Interviewer: Which surface of the target, a DUF7644 domain-containing protein, does this nanobody cover? Here are the sequences, each numbered straight along its chain.

Target: MNKFKKWFNKKILGNINSVYKVTYKYTTQSGREEDLVIRVIESNTVKAKYKADDLVMSKIAYKDNIKFVNIREE

Starting nanobody: QVQLQESGGGLVQPGGSLRLSCAASGLISSFNAMSWYRQAPGKERELVATTFSGGSDPQYADSVKGRFTISRDNAKNTVSLQMNSLKPEDTAVYYCNLEDIDSRGSVEYWGQGTQVTVSS

Predicted complex (target, then binder):
């Protein structure tokens, strides 16, 4: 099976969805850094990052105080 | 933004009791789990107890069953941990944890920790 067909099957079948753990670092008003962990279900890392960004932006009042740290498939 | 504040830690003799509390401020969903974790020096953080907003039975680590009781007040989003028959092995920093769940995914929050020391 060539790379294109493997890619096509991954996009269609949905059974290749994974849980992605997305970690952000948030700086509090006192200057303390805290981890903020988001978990989402998606078909690839790029989509997972966008979904996690949307979720975290809905939860955080001061968006300039948050930085992406990493993302990994679980 | 959700913030967690623990209280109730301290120094206690073996066989004694302590009650920890954790208050969650801010907007959280109706589906959430609140947990206590602990971390002793040189050890990995471990789950101690979990309670659920939906009234499911609490879950406990085997090492604390029968000695610790987790309870929550859903109206105040406050969780407590009653710790009885304390042992030196229970010495750790205890952390409150909230997993707030909605249709997009979950957000995990941590408190700053409260020290529990069990010593003669």
């Amino acid at each position: 099976m060539n790379k294109f067909k493997k890619w096509f099957n991954k996009k269609i079948l949905g059974n290749i969805n994974s849980v992605y753990k997305v970690t952000y670092k948030y700086t509090t008003q006192s200057g303390r850094e805290e981890d903020l962990v988001i978990r989402v279900i998606e078909s690839n890392t790029v989509k997972a990052k966008y979904k996690a960004d949307d979720l975290v932006m809905s939860k955080i009042a001061y968006k300039d105080n948050i930085k992406f740290v990493n993302i990994r498939e679980e | 933004q959700v913030q967690l504040q623990e209280s109730g830690g301290g120094l206690v003799q073996p066989g004694g009791s302590l009650r920890l509390s954790c208050a969650a401020s801010g907007l959280i969903s109706s589906f959430n789990a609140m947990s206590w974790y602990r971390q002793a020096p040189g050890k990995e953080r471990e789950l101690v107890a979990t309670t659920f907003s939906g009234g499911s039975d609490p879950q406990y680590a085997d090492s604390v069953k029968g000695r610790f009781t987790i309870s929550r007040d859903n109206a105040k989003n406050t969780v407590s941990l009653q710790m009885n028959s304390l042992k030196p092995e229970d010495t750790a920093v205890y952390y409150c944890n909230l997993e707030d769940i909605d249709s997009r995914g979950s957000v995990e929050y941590w408190g700053q920790g409260t020290q529990v020391t069990v010593s003669s």

Designer: It covers an exposed strand, around target L36 to R39, and a neighboring helix bearing D54, L55, S58 and K59. The binder's CDR3 loop lies along both, while its framework Q1 reaches target Y26 and I60. All structures and binding outcomes here are computed, and none is measured.

Interviewer: What happens with S106N, in CDR3?

Designer: It is predicted to weaken binding, so the starting design remains the current lead. Binder S106 forms a backbone hydrogen bond with target R39. The mutant has no reliable pose, perhaps because asparagine is too large so near the strand.

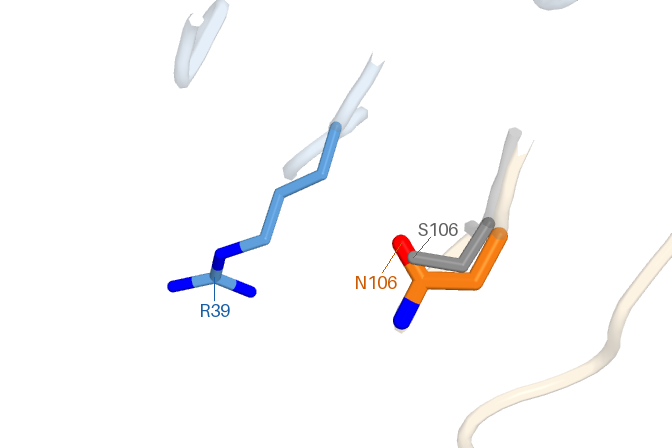
S106N near target R39, laid onto the earlier pose, with the old side chain gray, the new one orange and target residues blue. Only one of the repeated predictions is pictured each time, with dashes for its possible hydrogen bonds; some don't hold up in repeat predictions, and the text doesn't count them.

Interviewer: And D100E with E108I, both in CDR3?

Designer: The calculation disfavors the pair. Binder D100 has a salt bridge to target K59, while E108 bonds to the backbone of target V37 and pairs with R39's charge. Lengthening one acid and removing the other leaves the pose uncertain, and I can't separate their effects.

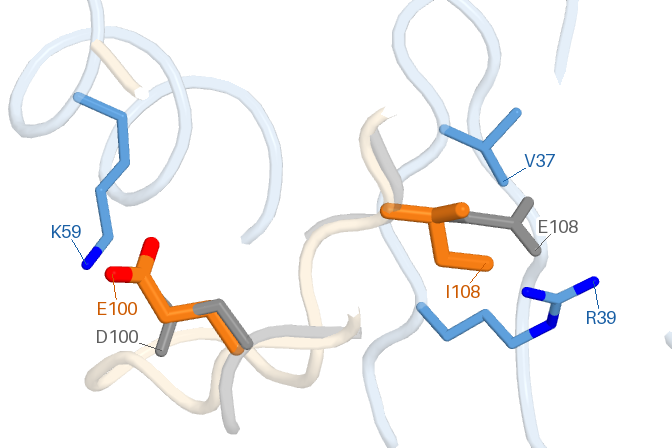
D100E and E108I laid onto the earlier pose, with target V37, R39 and K59.

Interviewer: What about A33Y, in CDR1?

Designer: This mutant is expected to be a stronger binder and becomes the current lead. Alanine has no lasting target contact, whereas tyrosine rests against target K3. An aromatic ring can cover the hydrocarbon stretch of a lysine, which probably explains the gain.

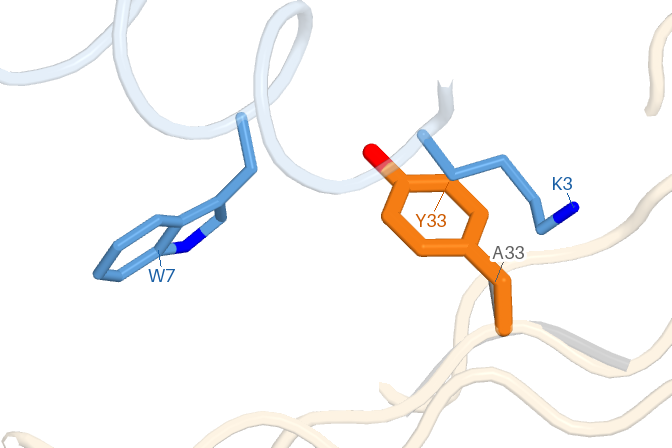
A33Y with target K3 and W7, the old binder laid onto the new pose.

Interviewer: Suppose we add T50S in CDR2 and Y109W in CDR3.

Designer: Together they are predicted to stabilize the complex, and both carry forward. Either residue at binder position 50 only grazes target K3. In the current lead, Y109 just brushes target K59; tryptophan instead lies against target L36, and binder D102 gains a salt bridge to K59. A broad ring suits leucine, though this mutant alone can't assign the credit.

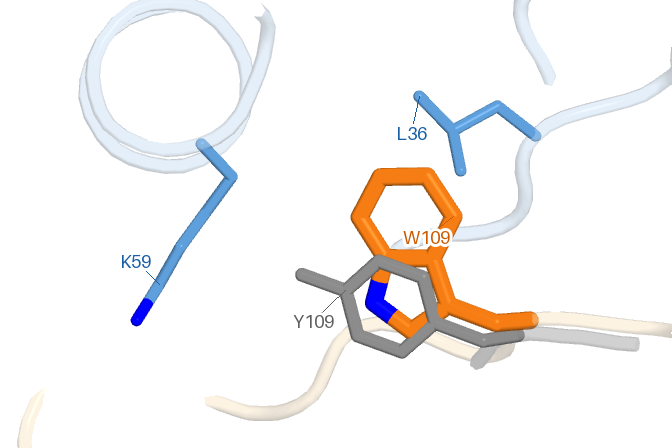
Y109W with target L36 and K59.

Interviewer: How does S106G fare?

Designer: It is less likely to bind, by the model. The backbone bond to target R39 survives, but the contact serine now makes with target F4 goes. Taken with the asparagine result, this suggests the site suits a small side chain over a larger one or none.

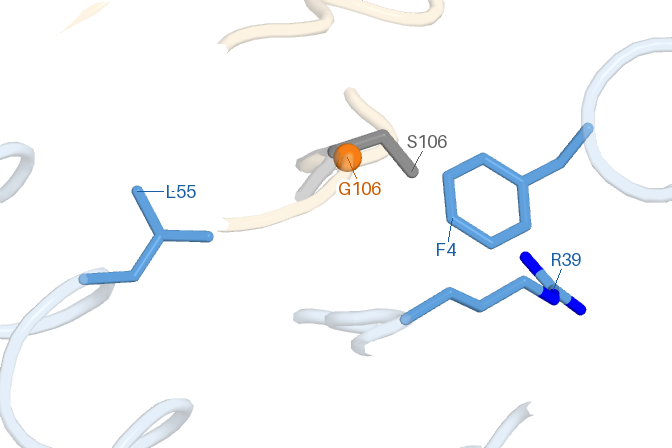
S106G with target F4, R39 and L55.

Interviewer: What does Y33V do?

Designer: The replacement is predicted to destabilize the complex. Valine doesn't keep tyrosine's contact with target K3, and binder S106 loses target F4. Like alanine, valine seems too short to reach.

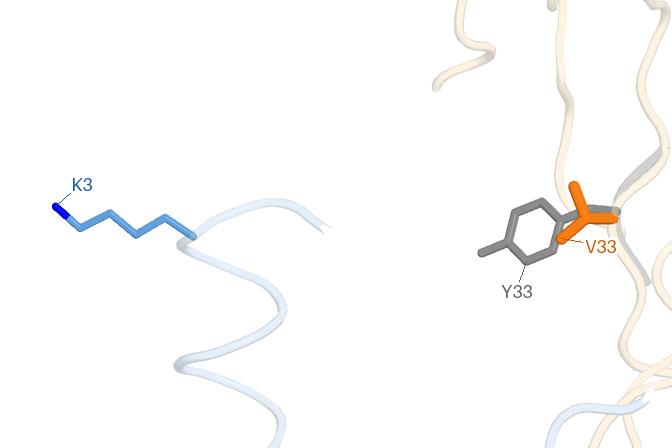
Y33V with target K3.

Interviewer: Take R104P and V107L together, in CDR3.

Designer: That mutant is expected to be a much weaker binder. Binder R104 lies against target L55, forms a salt bridge with D54 and hydrogen-bonds to S58, despite the like charge of K59 nearby. Binder V107 nestles among target L36, I38 and L55. Proline removes arginine's charge and constrains the loop, while leucine changes the shape of the hydrophobic contact. Either could explain why no dependable pose emerges.

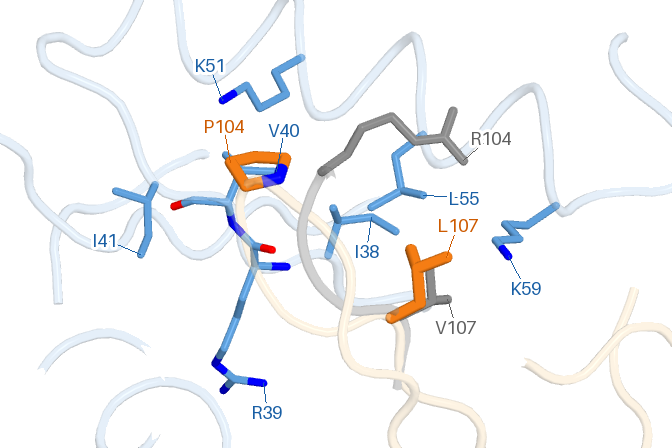
R104P and V107L laid onto the earlier pose, with target residues including I38, R39, L55 and K59.

Interviewer: And Y33W?

Designer: The calculation strongly disfavors it. Tryptophan fails to hold target K3, and the pose shifts. Binder Q1 loses its hydrogen bonds to target Y26 and the A61 backbone, and binder S106 leaves target F4. I infer that fit matters here, with tyrosine long enough to reach and tryptophan too bulky.

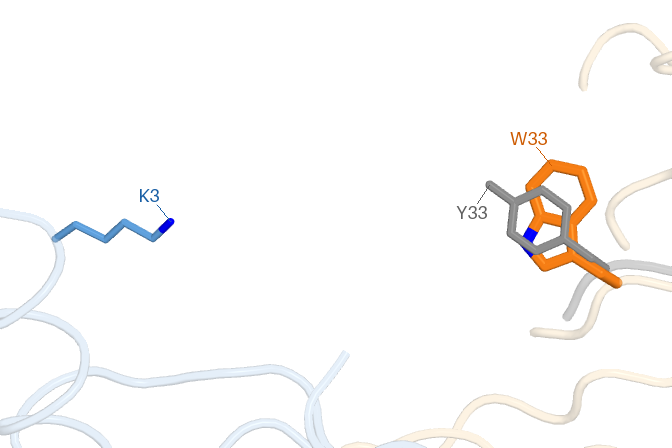
Y33W with target K3.

Interviewer: What comes of D100G with E108R?

Designer: They are predicted to weaken binding sharply. Glycine removes the acid paired with target K59, and arginine puts a positive charge where glutamate meets target R39. Lost attraction and added repulsion are both plausible, but the model can't place this mutant reliably.

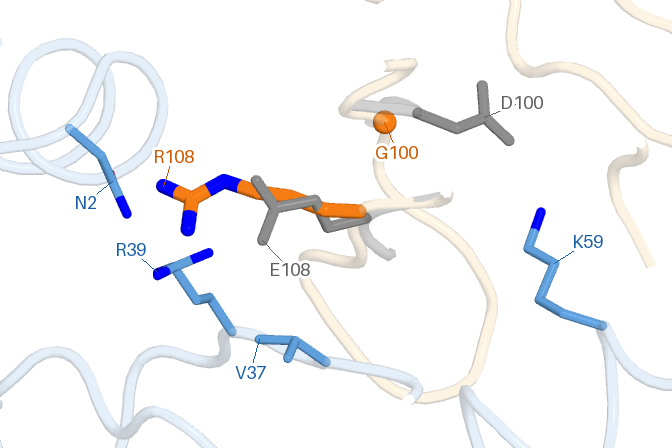
D100G and E108R laid onto the earlier pose, with target N2, V37, R39 and K59.

Interviewer: What about E108L alone?

Designer: It is far less likely to bind, by the model. Leucine could in principle keep the backbone bond to target V37, but cannot form the salt bridge with R39, and the pose becomes uncertain. This isolates binder position 108 and suggests its negative charge matters, consistent with the isoleucine and arginine mutants.

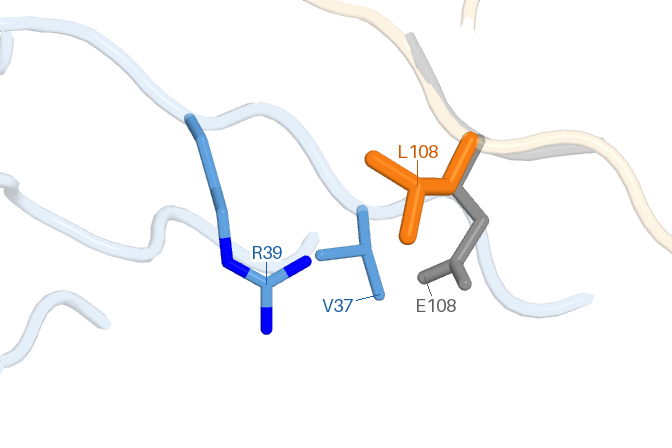
E108L with target V37 and R39.

Interviewer: How about V107I?

Designer: Isoleucine is predicted to strengthen binding, giving a new current lead. Valine touches target L36, I38 and L55; isoleucine keeps I38 and trades the others for K59. It retains valine's branching near the backbone, which suits an extended chain, and its extra carbon may fit better between strand and helix.

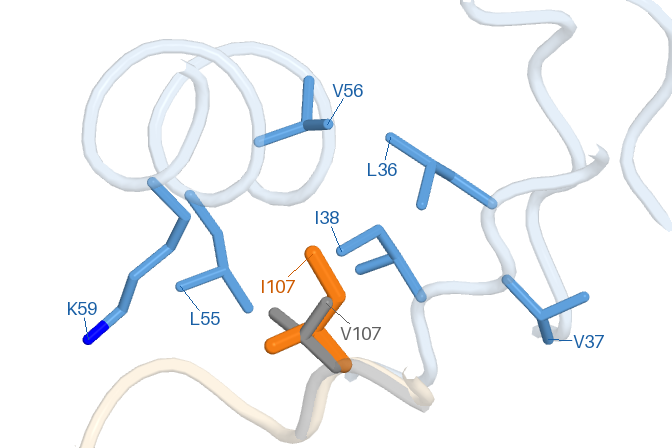
V107I with target residues including L36, I38, L55 and K59.

Interviewer: What follows from R104T?

Designer: The replacement is predicted to destabilize the complex greatly. Arginine here lies along target K51 and L55 and bonds to D54 and S58; threonine merely skims the helix and strand. Binder D100 also loses target K59, and W109 moves from target L36 to I60. New contacts, including a salt bridge from binder E99 to target R39, apparently can't replace arginine's reach and charge.

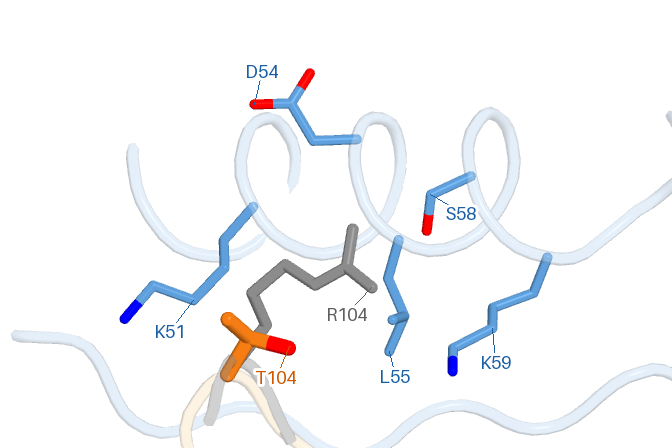
R104T with target K51, D54, L55, S58 and K59.

Interviewer: And I101D, also in CDR3?

Designer: I'd expect a much weaker binder from the prediction. Isoleucine only grazes target F4, yet with aspartate no trustworthy pose is found. So light a contact doesn't explain it; the hydrophobic side chain may support the loop's shape.

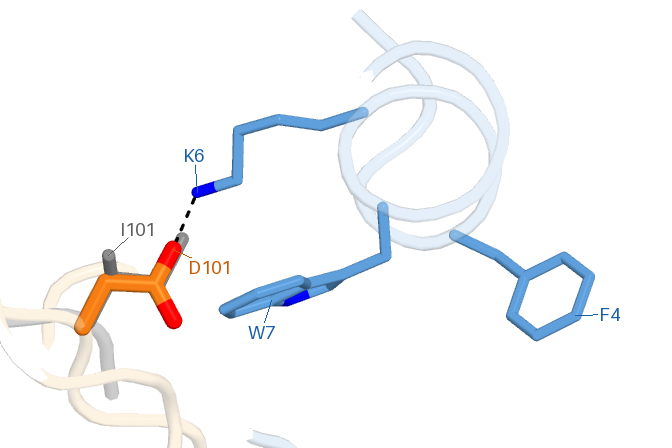
I101D with target F4, K6 and W7.

Interviewer: What does the model make of G105W, in the same loop?

Designer: It is disfavored by the calculation. Glycine lightly touches target F4, R39, V40 and L55, while tryptophan presses against V40, L55 and K59. Binder R104 gains hydrogen bonds to the target I41 backbone, and binder E99 pairs with target R39. But R104 loses target K51 and D54, and binder D100 loses K59. The ring seems to add contact at the cost of the loop's salt bridges to the helix.

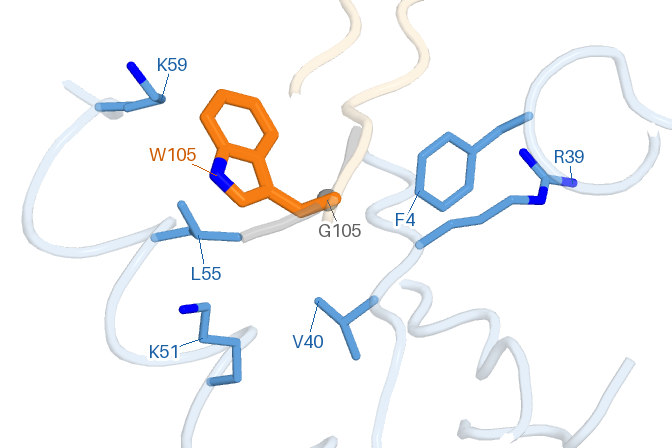
G105W with target residues including V40, L55 and K59.

Interviewer: How does F52Q, in CDR2, turn out?

Designer: This mutant is much less likely to bind, by the model. Neither side chain holds a steady target contact, so direct contacts offer no explanation. Elsewhere, binder Q1 loses hydrogen bonds to the backbone of target K59 and A61, and binder I107 loses K59. Phenylalanine may help position the loops.

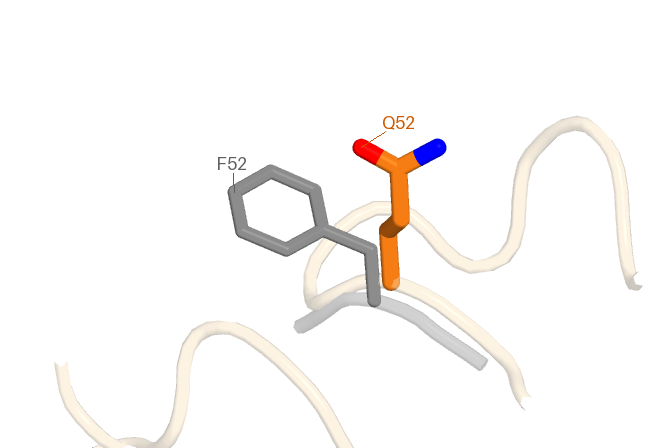
F52Q, the old binder laid onto the new pose, with no target residue close enough to be drawn.

Interviewer: What if W109Y restores the original tyrosine?

Designer: Binding is predicted to weaken considerably. Tryptophan covers target L36, whereas tyrosine only brushes K59 and I60. Binder I107 shifts from target K59 to I60, and binder Q1 loses its backbone bond to K59. Since S50 stays in place, this shows that tryptophan itself is favored in the current lead, probably for its broader ring.

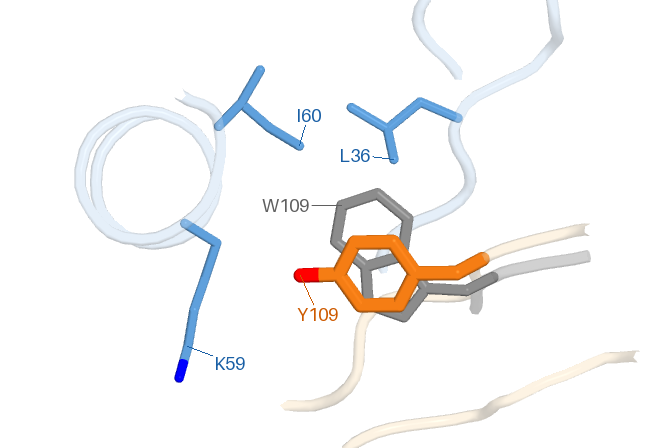
W109Y with target L36, K59 and I60.

Interviewer: And F52Q combined with I101D?

Designer: The calculation heavily disfavors the combination, as it does each replacement alone. Binder F52 has no stable target contact and I101 only a glancing one with target F4, yet the mutant can't be placed with confidence. Again, their role may be structural.

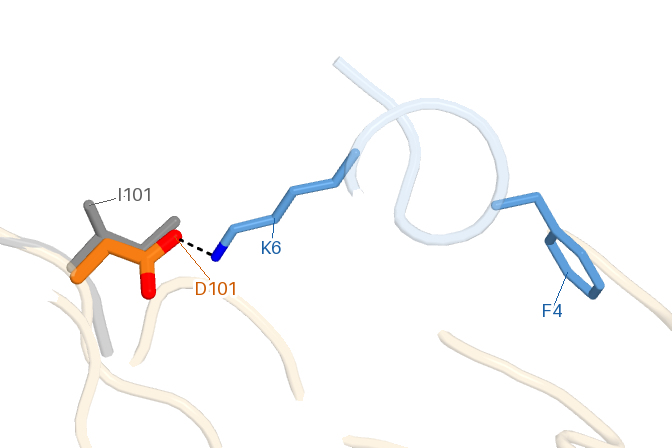
I101D with target F4 and K6.

Interviewer: Which design comes out best overall?

Designer: The one carrying A33Y, T50S, V107I and Y109W. It is expected to be a much stronger binder than the start, though confidence in its predicted interface is moderate.

Final nanobody: QVQLQESGGGLVQPGGSLRLSCAASGLISSFNYMSWYRQAPGKERELVASTFSGGSDPQYADSVKGRFTISRDNAKNTVSLQMNSLKPEDTAVYYCNLEDIDSRGSIEWWGQGTQVTVSS

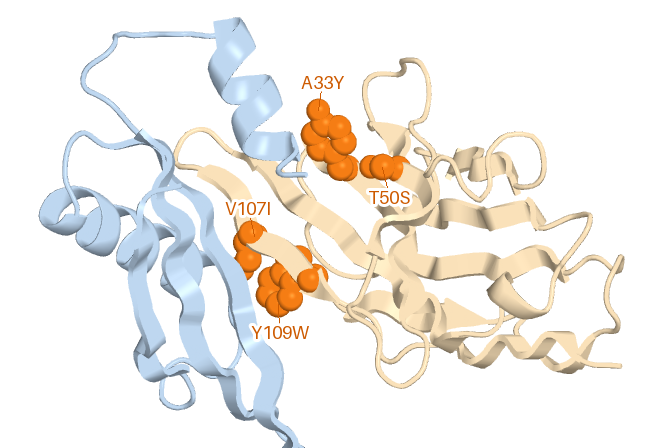
The whole final complex, target pale blue and binder pale orange, with side chains that differ from the start as orange spheres.

Interviewer: So what does this target want from a binder?

Designer: The predictions favor a CDR3 that bonds to the strand's backbone and matches the charges around it. That means a small serine at binder 106 and glutamate at 108, facing target R39 and V37, with a long, positive arginine at 104 reaching target D54 and S58. Binder D100 and D102 pair with target K59, and E99 with target K3, though none of these acids is changed alone.

For nonpolar contact, they favor isoleucine at binder 107 against target I38 and K59, tryptophan at 109 over target L36, and tyrosine at 33 against target K3. Framework Q1 holds the edge near target Y26 and A61, and Q112 bonds to target R32.

They disfavor removing the charge at binder 104 or 108, adding bulk at 105 or 106, and going shorter or bulkier than tyrosine at 33. They also disfavor polar replacements for binder F52 and I101, even though those residues have little or no contact with the target.